Scientist: The target is endoribonuclease YbeY from a Verrucomicrobiota bacterium: MQVQVLNRQRKHRIAAQDLARFGIDLLPRVREIARTGELPEQILVALVSDRKISAIHKQFMNLACPTDVVTFQHGEIIISVDTAARQASEYGTSLLHELRLYIAHGLLHLAGYDDHSKEGFQEMCALQEAFARDRPKLPRDK

The starting nanobody, numbered sequentially, is: QVQLVETGGGLVQPGGSLRLSCTASGFDFSKNAMTWYRQAPGKQRELVAVIFALDGLTNYTDSVRGRFTISRDNTKNMVYLQMNSLKPEDTAVYYCNVNGDESWGQGTQVTVSS

A model of the two together, with the target as the first chain:
Amino acid sequence: MQVQVLNRQRKHRIAAQDLARFGIDLLPRVREIARTGELPEQILVALVSDRKISAIHKQFMNLACPTDVVTFQHGEIIISVDTAARQASEYGTSLLHELRLYIAHGLLHLAGYDDHSKEGFQEMCALQEAFARDRPKLPRDK
Amino acid sequence: QVQLVETGGGLVQPGGSLRLSCTASGFDFSKNAMTWYRQAPGKQRELVAVIFALDGLTNYTDSVRGRFTISRDNTKNMVYLQMNSLKPEDTAVYYCNVNGDESWGQGTQVTVSS
Repeated sequence: MQVQVLNRQRKHRIAAQDLARFGIDLLPRVREIARTGELPEQILVALVSDRKISAIHKQFMNLACPTDVVTFQHGEIIISVDTAARQASEYGTSLLHELRLYIAHGLLHLAGYDDHSKEGFQEMCALQEAFARDRPKLPRDK
Repeated sequence: QVQLVETGGGLVQPGGSLRLSCTASGFDFSKNAMTWYRQAPGKQRELVAVIFALDGLTNYTDSVRGRFTISRDNTKNMVYLQMNSLKPEDTAVYYCNVNGDESWGQGTQVTVSS
């Protein structure tokens, strides 16, 4: 099982390897809560601009948790970095934190969660926050 | 078949405490995250807290963070919810669950009334 991050935008500086590691480290927890039988063997996270994602924004424009992620069940997660940056500014968080939330959100969709209802949305927000707020696996003083 | 039995609810005053317990069977408890949900009258179920099996990571909905603590005992197949500083808005039937499985227990009623 692999997670790769492909940066297709130039406006924001992105540590793509750190995001890929986050996704890989998150997979065992995603499996614990998966509602589908299997995750895709290969998962690609594509980091794009607002313009590139806008053709498919219609499906995600109504998210109450402020994320803008397009997920295809074959294992592709498309993330607008422009949207993540605006949300980081609005909420007083970092761009890295928001991108981690978006990756977690996409992985939850692949695991069979959806956010079409208020209840589903609240559920996904709580789970993705847990994943993004996780304690580091690296040895660090706490 | 998944079976979940919730206990420990009751009537308490605002500021009081309760400890909920959930006995789980019919699945590999030690490999699955466990979740507490609650449902207030006239509302849909909402997630309250989650605890993961792999590393014990927990999370909470914002309205209970700092007041509620989820824990688990894999040797007894039990999950717990310690609820402190209870408020009237915490009044609900509380349910435990695994992965949103359609098998639900009867829940346990928590009523916070002044």

Colleague: All structures and changes in binding here are computed predictions, not measurements.

Scientist: What does A53G+D55L+G100L do? The binder's Ala53 backbone hydrogen-bonds to target Glu32, its Asp55 forms a salt bridge with target Arg29, and its Gly100 grazes target Arg35.

Colleague: Predicted binding is weaker than for the starting design, our reference. No reliable pose emerges. Losing the salt bridge may contribute, but the substitutions cannot be separated.

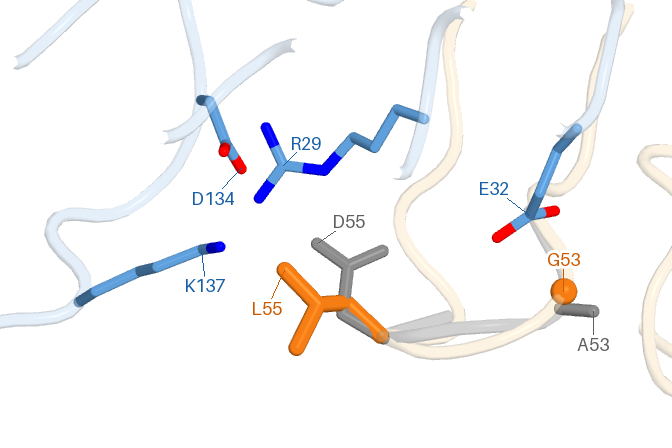
D55L and A53G near target Arg29 and Glu32, with old side chains gray, new ones orange and target residues blue. In every panel, a dashed line is a polar contact in that particular model; a bond that most other predictions lack is treated as absent in the text.

Scientist: And F52Y? Binder Phe52 rests against target Arg29, Glu32, Ile33 and Phe131.

Colleague: The modelled interface deteriorates. Tyrosine adds only a hydroxyl, and with the pose uncertain, contacts cannot explain the loss.

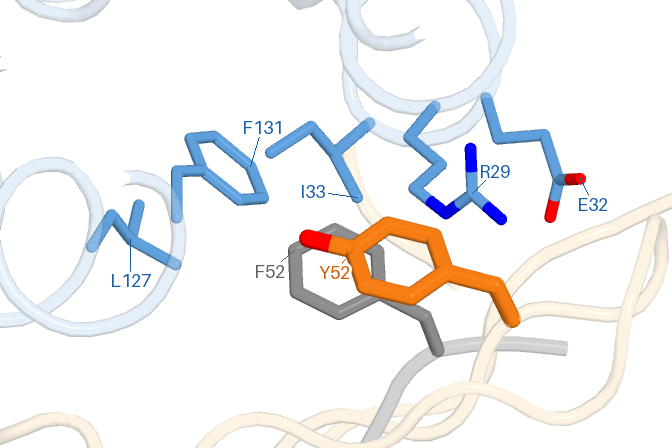
F52Y among target Arg29, Glu32, Ile33 and Phe131.

Scientist: What about A53R+N59L+G100E? Besides Ala53 and Gly100, this changes binder Asn59, which touches target Ala130 and hydrogen-bonds to Arg133 and the Ala126 backbone.

Colleague: Predicted affinity is far lower, with no dependable placement. Leucine cannot make asparagine's side-chain hydrogen bonds, though either new charge could also matter.

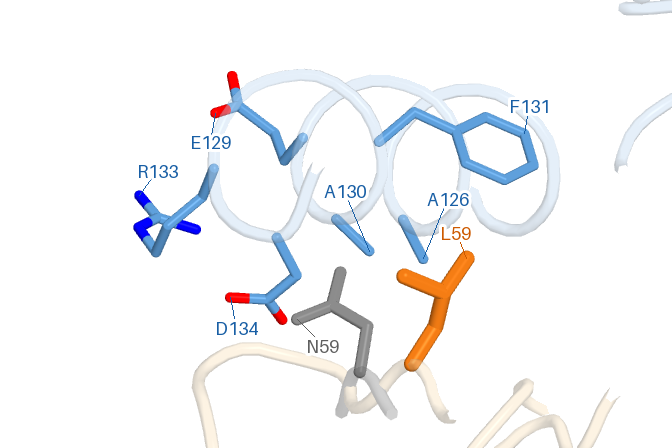
N59L near target Ala126, Ala130 and Arg133.

Scientist: Suppose N59H alone alters that hydrogen-bonding residue?

Colleague: It is predicted to be damaging. The new contacts are unresolved, so the cause remains open.

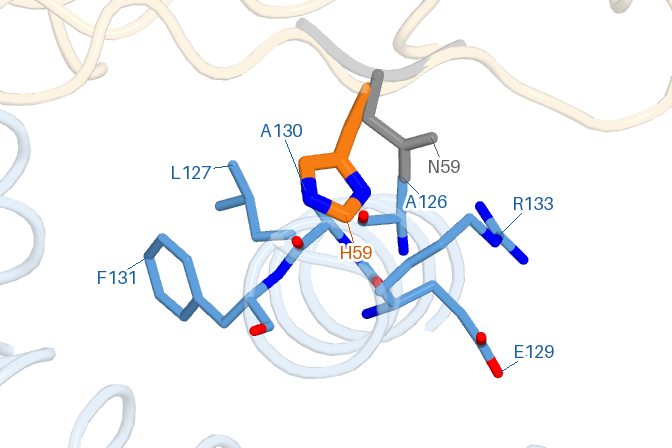
N59H beside target Ala126, Ala130 and Arg133.

Scientist: How does F52L+L57M+N99D fare? Near Phe52, binder Leu57 touches target Arg29 and Ala130. Binder Asn99 meets target Ile33 and hydrogen-bonds with Arg35 and the Glu32 backbone.

Colleague: Predicted binding is much weaker, and the pose is unclear. Removing the aromatic ring or placing a negative charge near a backbone carbonyl could be costly.

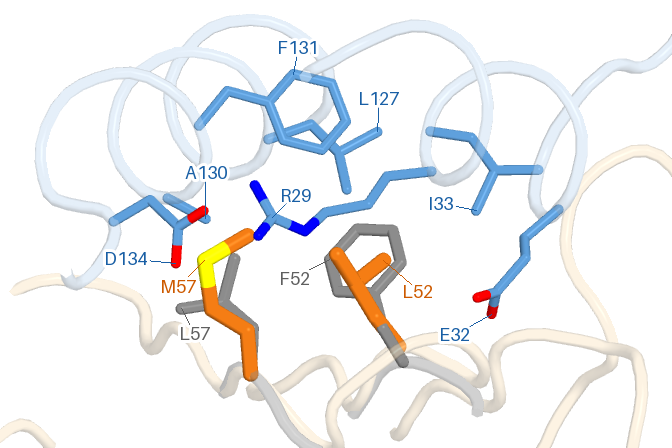
F52L and L57M near target Arg29, Ile33, Ala130 and Phe131.

Scientist: And K31L+L57R+G100S? Binder Lys31 only brushes target Glu32, as Gly100 does target Arg35, while Leu57 lies against target Arg29.

Colleague: The modelled interface deteriorates sharply. No placement is trustworthy, but repulsion between the new arginine and target Arg29 is one possibility.

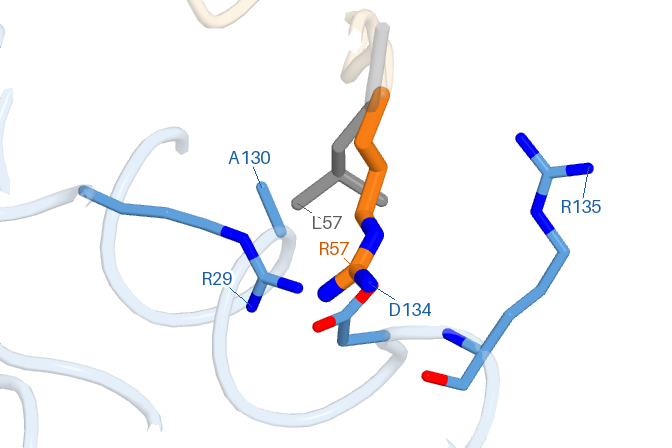
L57R near target Arg29, Ala130 and Asp134.

Scientist: Take N32Y+F52E+L54R. Alongside Phe52, it replaces binder Asn32, which skims target Glu32, and binder Leu54, which touches target Pro28 and bonds through its backbone to Glu32.

Colleague: This is predicted to be very damaging, leaving the geometry unsettled. Glutamate may suit target Ile33 and Phe131 poorly, although its effect is not isolated.

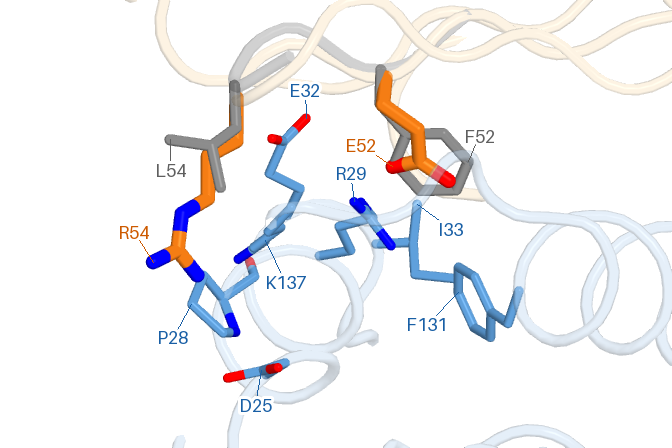
F52E and L54R near target Pro28, Arg29, Glu32 and Phe131.

Scientist: What if F52R alone replaces the ring lying against target Arg29, Ile33 and Phe131?

Colleague: Predicted affinity is much lower. Without a credible pose, I can only infer that a positive charge fits badly between those hydrophobic residues and the target's arginine.

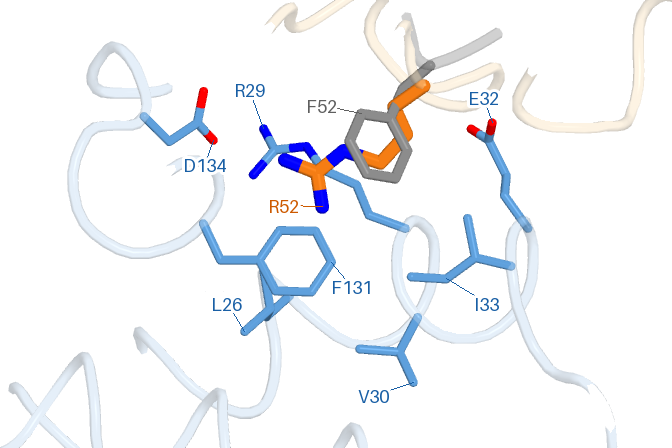
F52R among target Arg29, Glu32, Ile33 and Phe131.

Scientist: How about A33Y+V50A+G56V? The binder's Ala33 backbone bonds to target Glu32, its Val50 touches target Leu127, and its Gly56 has no lasting contact.

Colleague: Predicted binding is far weaker, with no clear arrangement. Crowding by tyrosine, lost valine packing or strain from replacing glycine could each contribute.

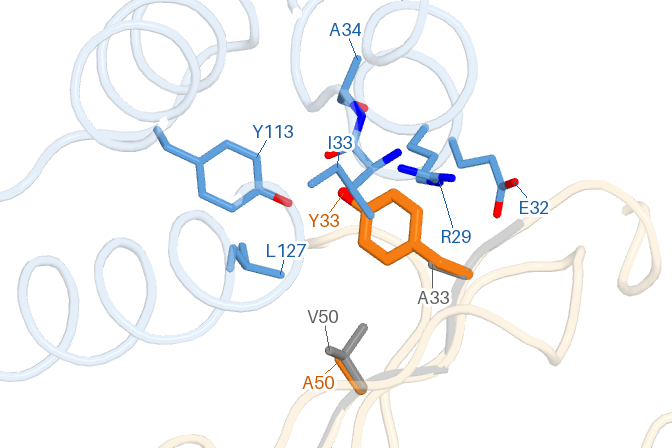
A33Y and V50A near target Glu32, Ile33 and Leu127.

Scientist: And L54V, where the binder's leucine meets target Pro28 and its backbone bonds to Glu32?

Colleague: The modelled interface improves, and this variant becomes the reference. Valine keeps both interactions and also nestles against target Glu32. Its shorter, branched side chain may fit this helix surface more closely.

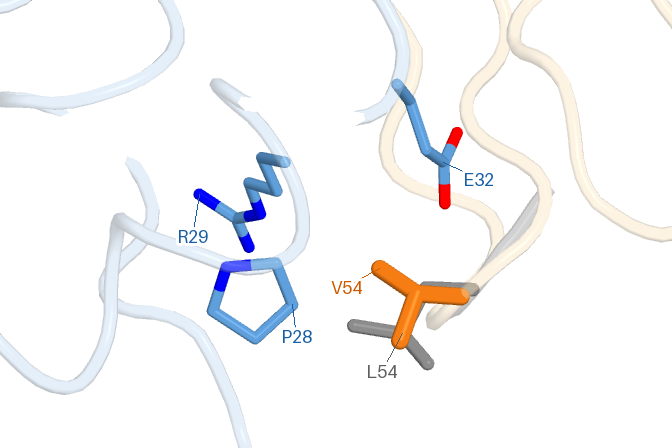
L54V beside target Pro28, Arg29 and Glu32.

Scientist: What does adding A53R do, given that alanine's backbone bond to target Glu32?

Colleague: Predicted affinity is far lower than the reference's, and the pose is unreliable. Although arginine could attract glutamate, there may be too little room for it here.

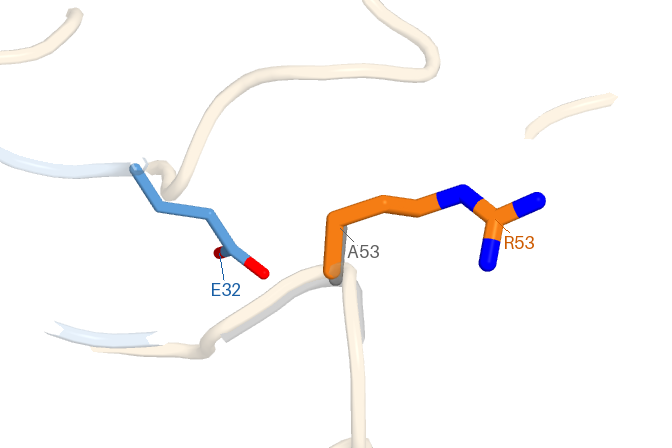
A53R beside target Glu32.

Scientist: What about N99R? The binder's asparagine contacts target Glu32, Ile33 and Arg35.

Colleague: Predicted binding is much stronger, so N99R joins L54V in the reference. Arginine hydrogen-bonds to the backbone of target Arg31, Glu32 and Ala34, retaining the Ile33 packing and its own backbone bond to Arg35. Its long, positive side chain probably caps carbonyls exposed at the helix end. Elsewhere, binder Tyr37 and Glu46 pick up packing against target Glu123 and Gln122, respectively.

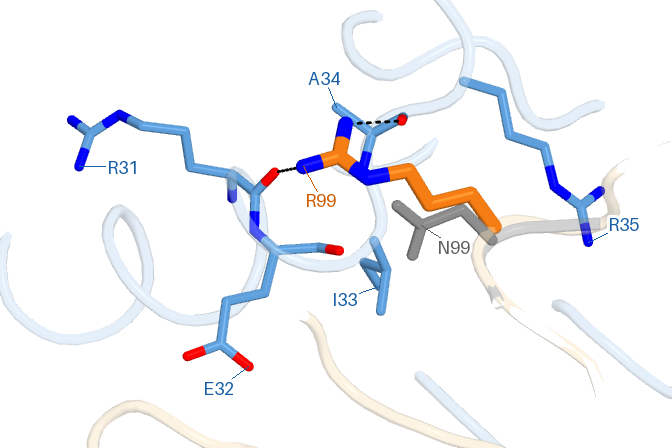
N99R alongside target Arg31, Glu32, Ile33, Ala34 and Arg35.

Scientist: How does N59H behave in this reference, where binder Asn59 simply rests on target Ala130?

Colleague: The modelled interface deteriorates. Histidine touches target Ala126 and Ala130 and bonds to the Ala126 backbone, so the contacts do not explain the decline.

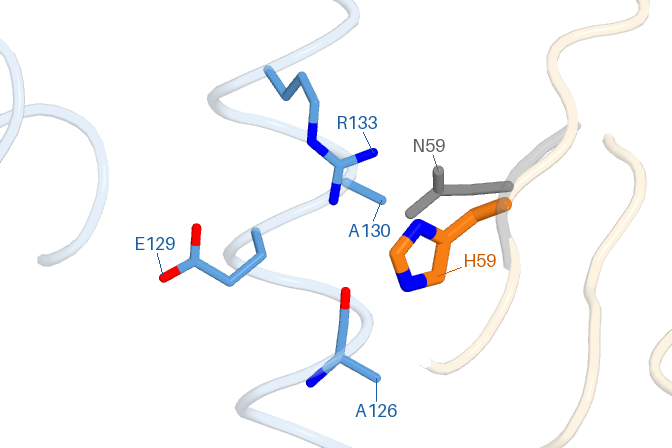
N59H near target Ala126, Ala130 and Arg133.

Scientist: And F52Y here, with phenylalanine still against target Arg29, Glu32, Ile33 and Phe131?

Colleague: It is predicted to be tolerated, with little change, and the reference stays. Tyrosine keeps those contacts except Ile33, and binder Asp55 loses its salt bridge. Perhaps compensating, binder Ala33 gains packing with target Glu32, while binder Gln44 touches target Glu119 and binder Arg45 pairs with that glutamate's charge.

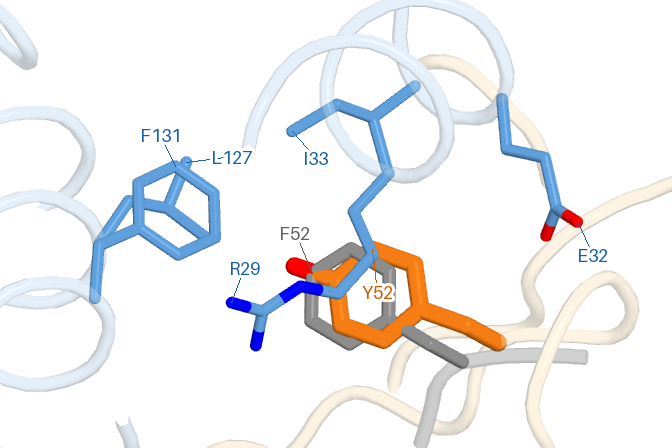
F52Y among target Arg29, Glu32, Ile33 and Phe131.

Scientist: What happens with R99M, at the arginine bonded to the target's backbone?

Colleague: Predicted affinity is much lower. Methionine lies against target Ile33, Tyr113 and Leu127, but the hydrogen bonds disappear. Hydrophobic packing apparently cannot replace them.

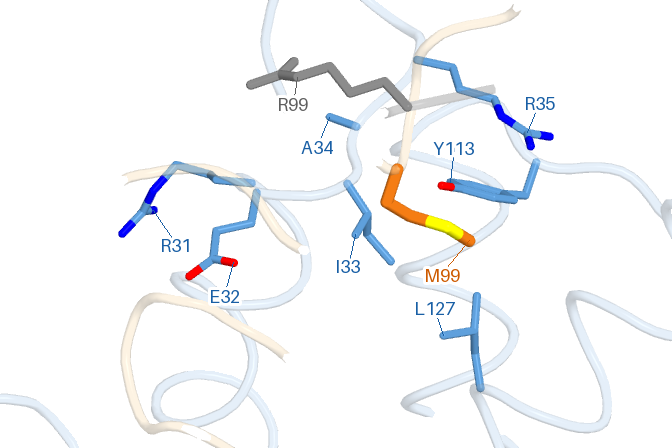
R99M near target Glu32, Ile33, Tyr113 and Leu127.

Scientist: And V54H? Binder Val54 sits against target Pro28 and Glu32.

Colleague: Predicted binding is essentially unchanged, so valine stays. Histidine retains the Pro28 contact and backbone bond to Glu32, which may be enough, despite losing the Glu32 packing. Binder Glu46 also leaves target Gln122.

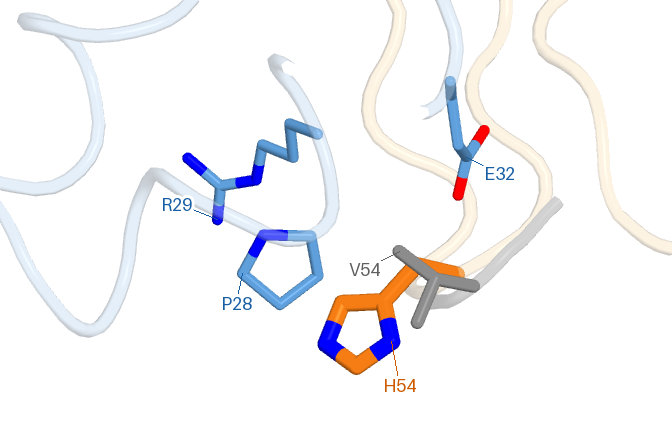
V54H beside target Pro28, Arg29 and Glu32.

Scientist: What of F52Y+L57G+N59H? Binder Phe52 has its usual partners, Leu57 now touches target Arg29 and Asp134, and Asn59 meets target Ala130.

Colleague: The combination is predicted to be advantageous and becomes the reference. Binder Tyr52 contacts target Arg29 and Glu32, Gly57 scarcely reaches Arg29, and His59 lies against target Ala130 and Phe131. Binder Ala33 and Gln44 gain packing with target Glu32 and Glu119, respectively. Neither F52Y nor N59H helps alone, so removing leucine may give their rings room, but L57G is never tested separately.

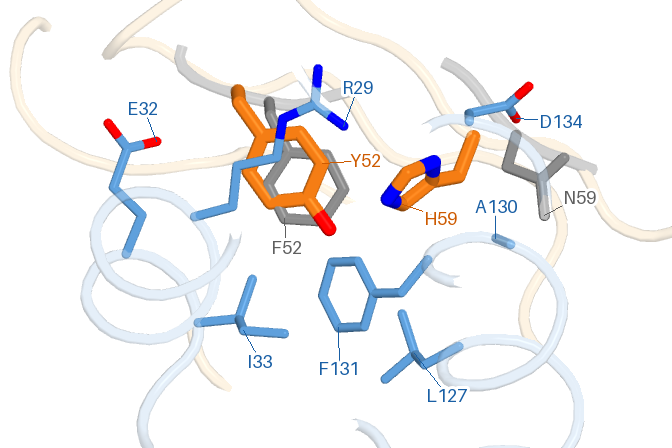
F52Y and N59H near target Arg29, Glu32, Ala130 and Phe131.

Scientist: Which design is best overall?

Colleague: The one carrying F52Y+L54V+L57G+N59H+N99R, with a confidently modelled interface and far stronger predicted binding than the start: QVQLVETGGGLVQPGGSLRLSCTASGFDFSKNAMTWYRQAPGKQRELVAVIYAVDGGTHYTDSVRGRFTISRDNTKNMVYLQMNSLKPEDTAVYYCNVRGDESWGQGTQVTVSS

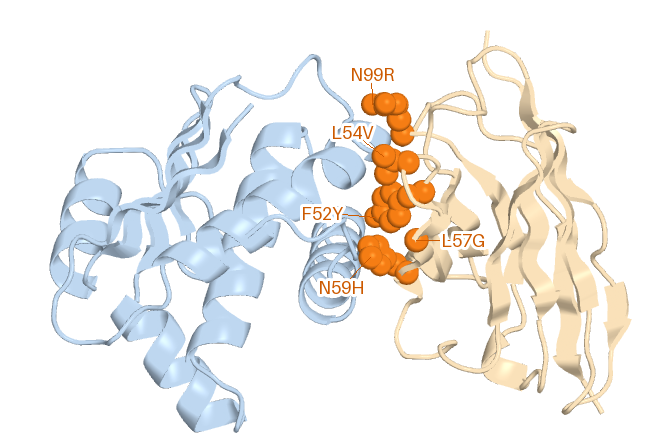
The whole final complex, with the target pale blue, the binder pale orange and side chains differing from the start as orange spheres.

Scientist: So what does this target want from a binder?

Colleague: The predictions favor hydrogen bonds around the helix end near target Glu32. Binder Arg99 gives the clearest gain, reaching the target's backbone there, while the backbones of binder Ala33, Ala53 and Val54 hold Glu32. At position 54, valine is favored over leucine, and histidine is tolerated.

They also favor an aromatic residue at binder position 52, with Tyr52 and His59 advantageous only when combined with Gly57. Around these, the best model pairs binder Asp55 with target Arg29 and binder Asp62 with target Arg133. Binder Tyr37 hydrogen-bonds to target Arg35 and Glu123, and binder Leu47 covers target Leu127, though no variant isolates these supporting roles.

The predictions argue against arginine at binder positions 52 and 53, methionine at 99, and histidine at 59 on its own. A substitution's predicted effect can depend on its neighbors, so it is worth judging in combination as well as alone.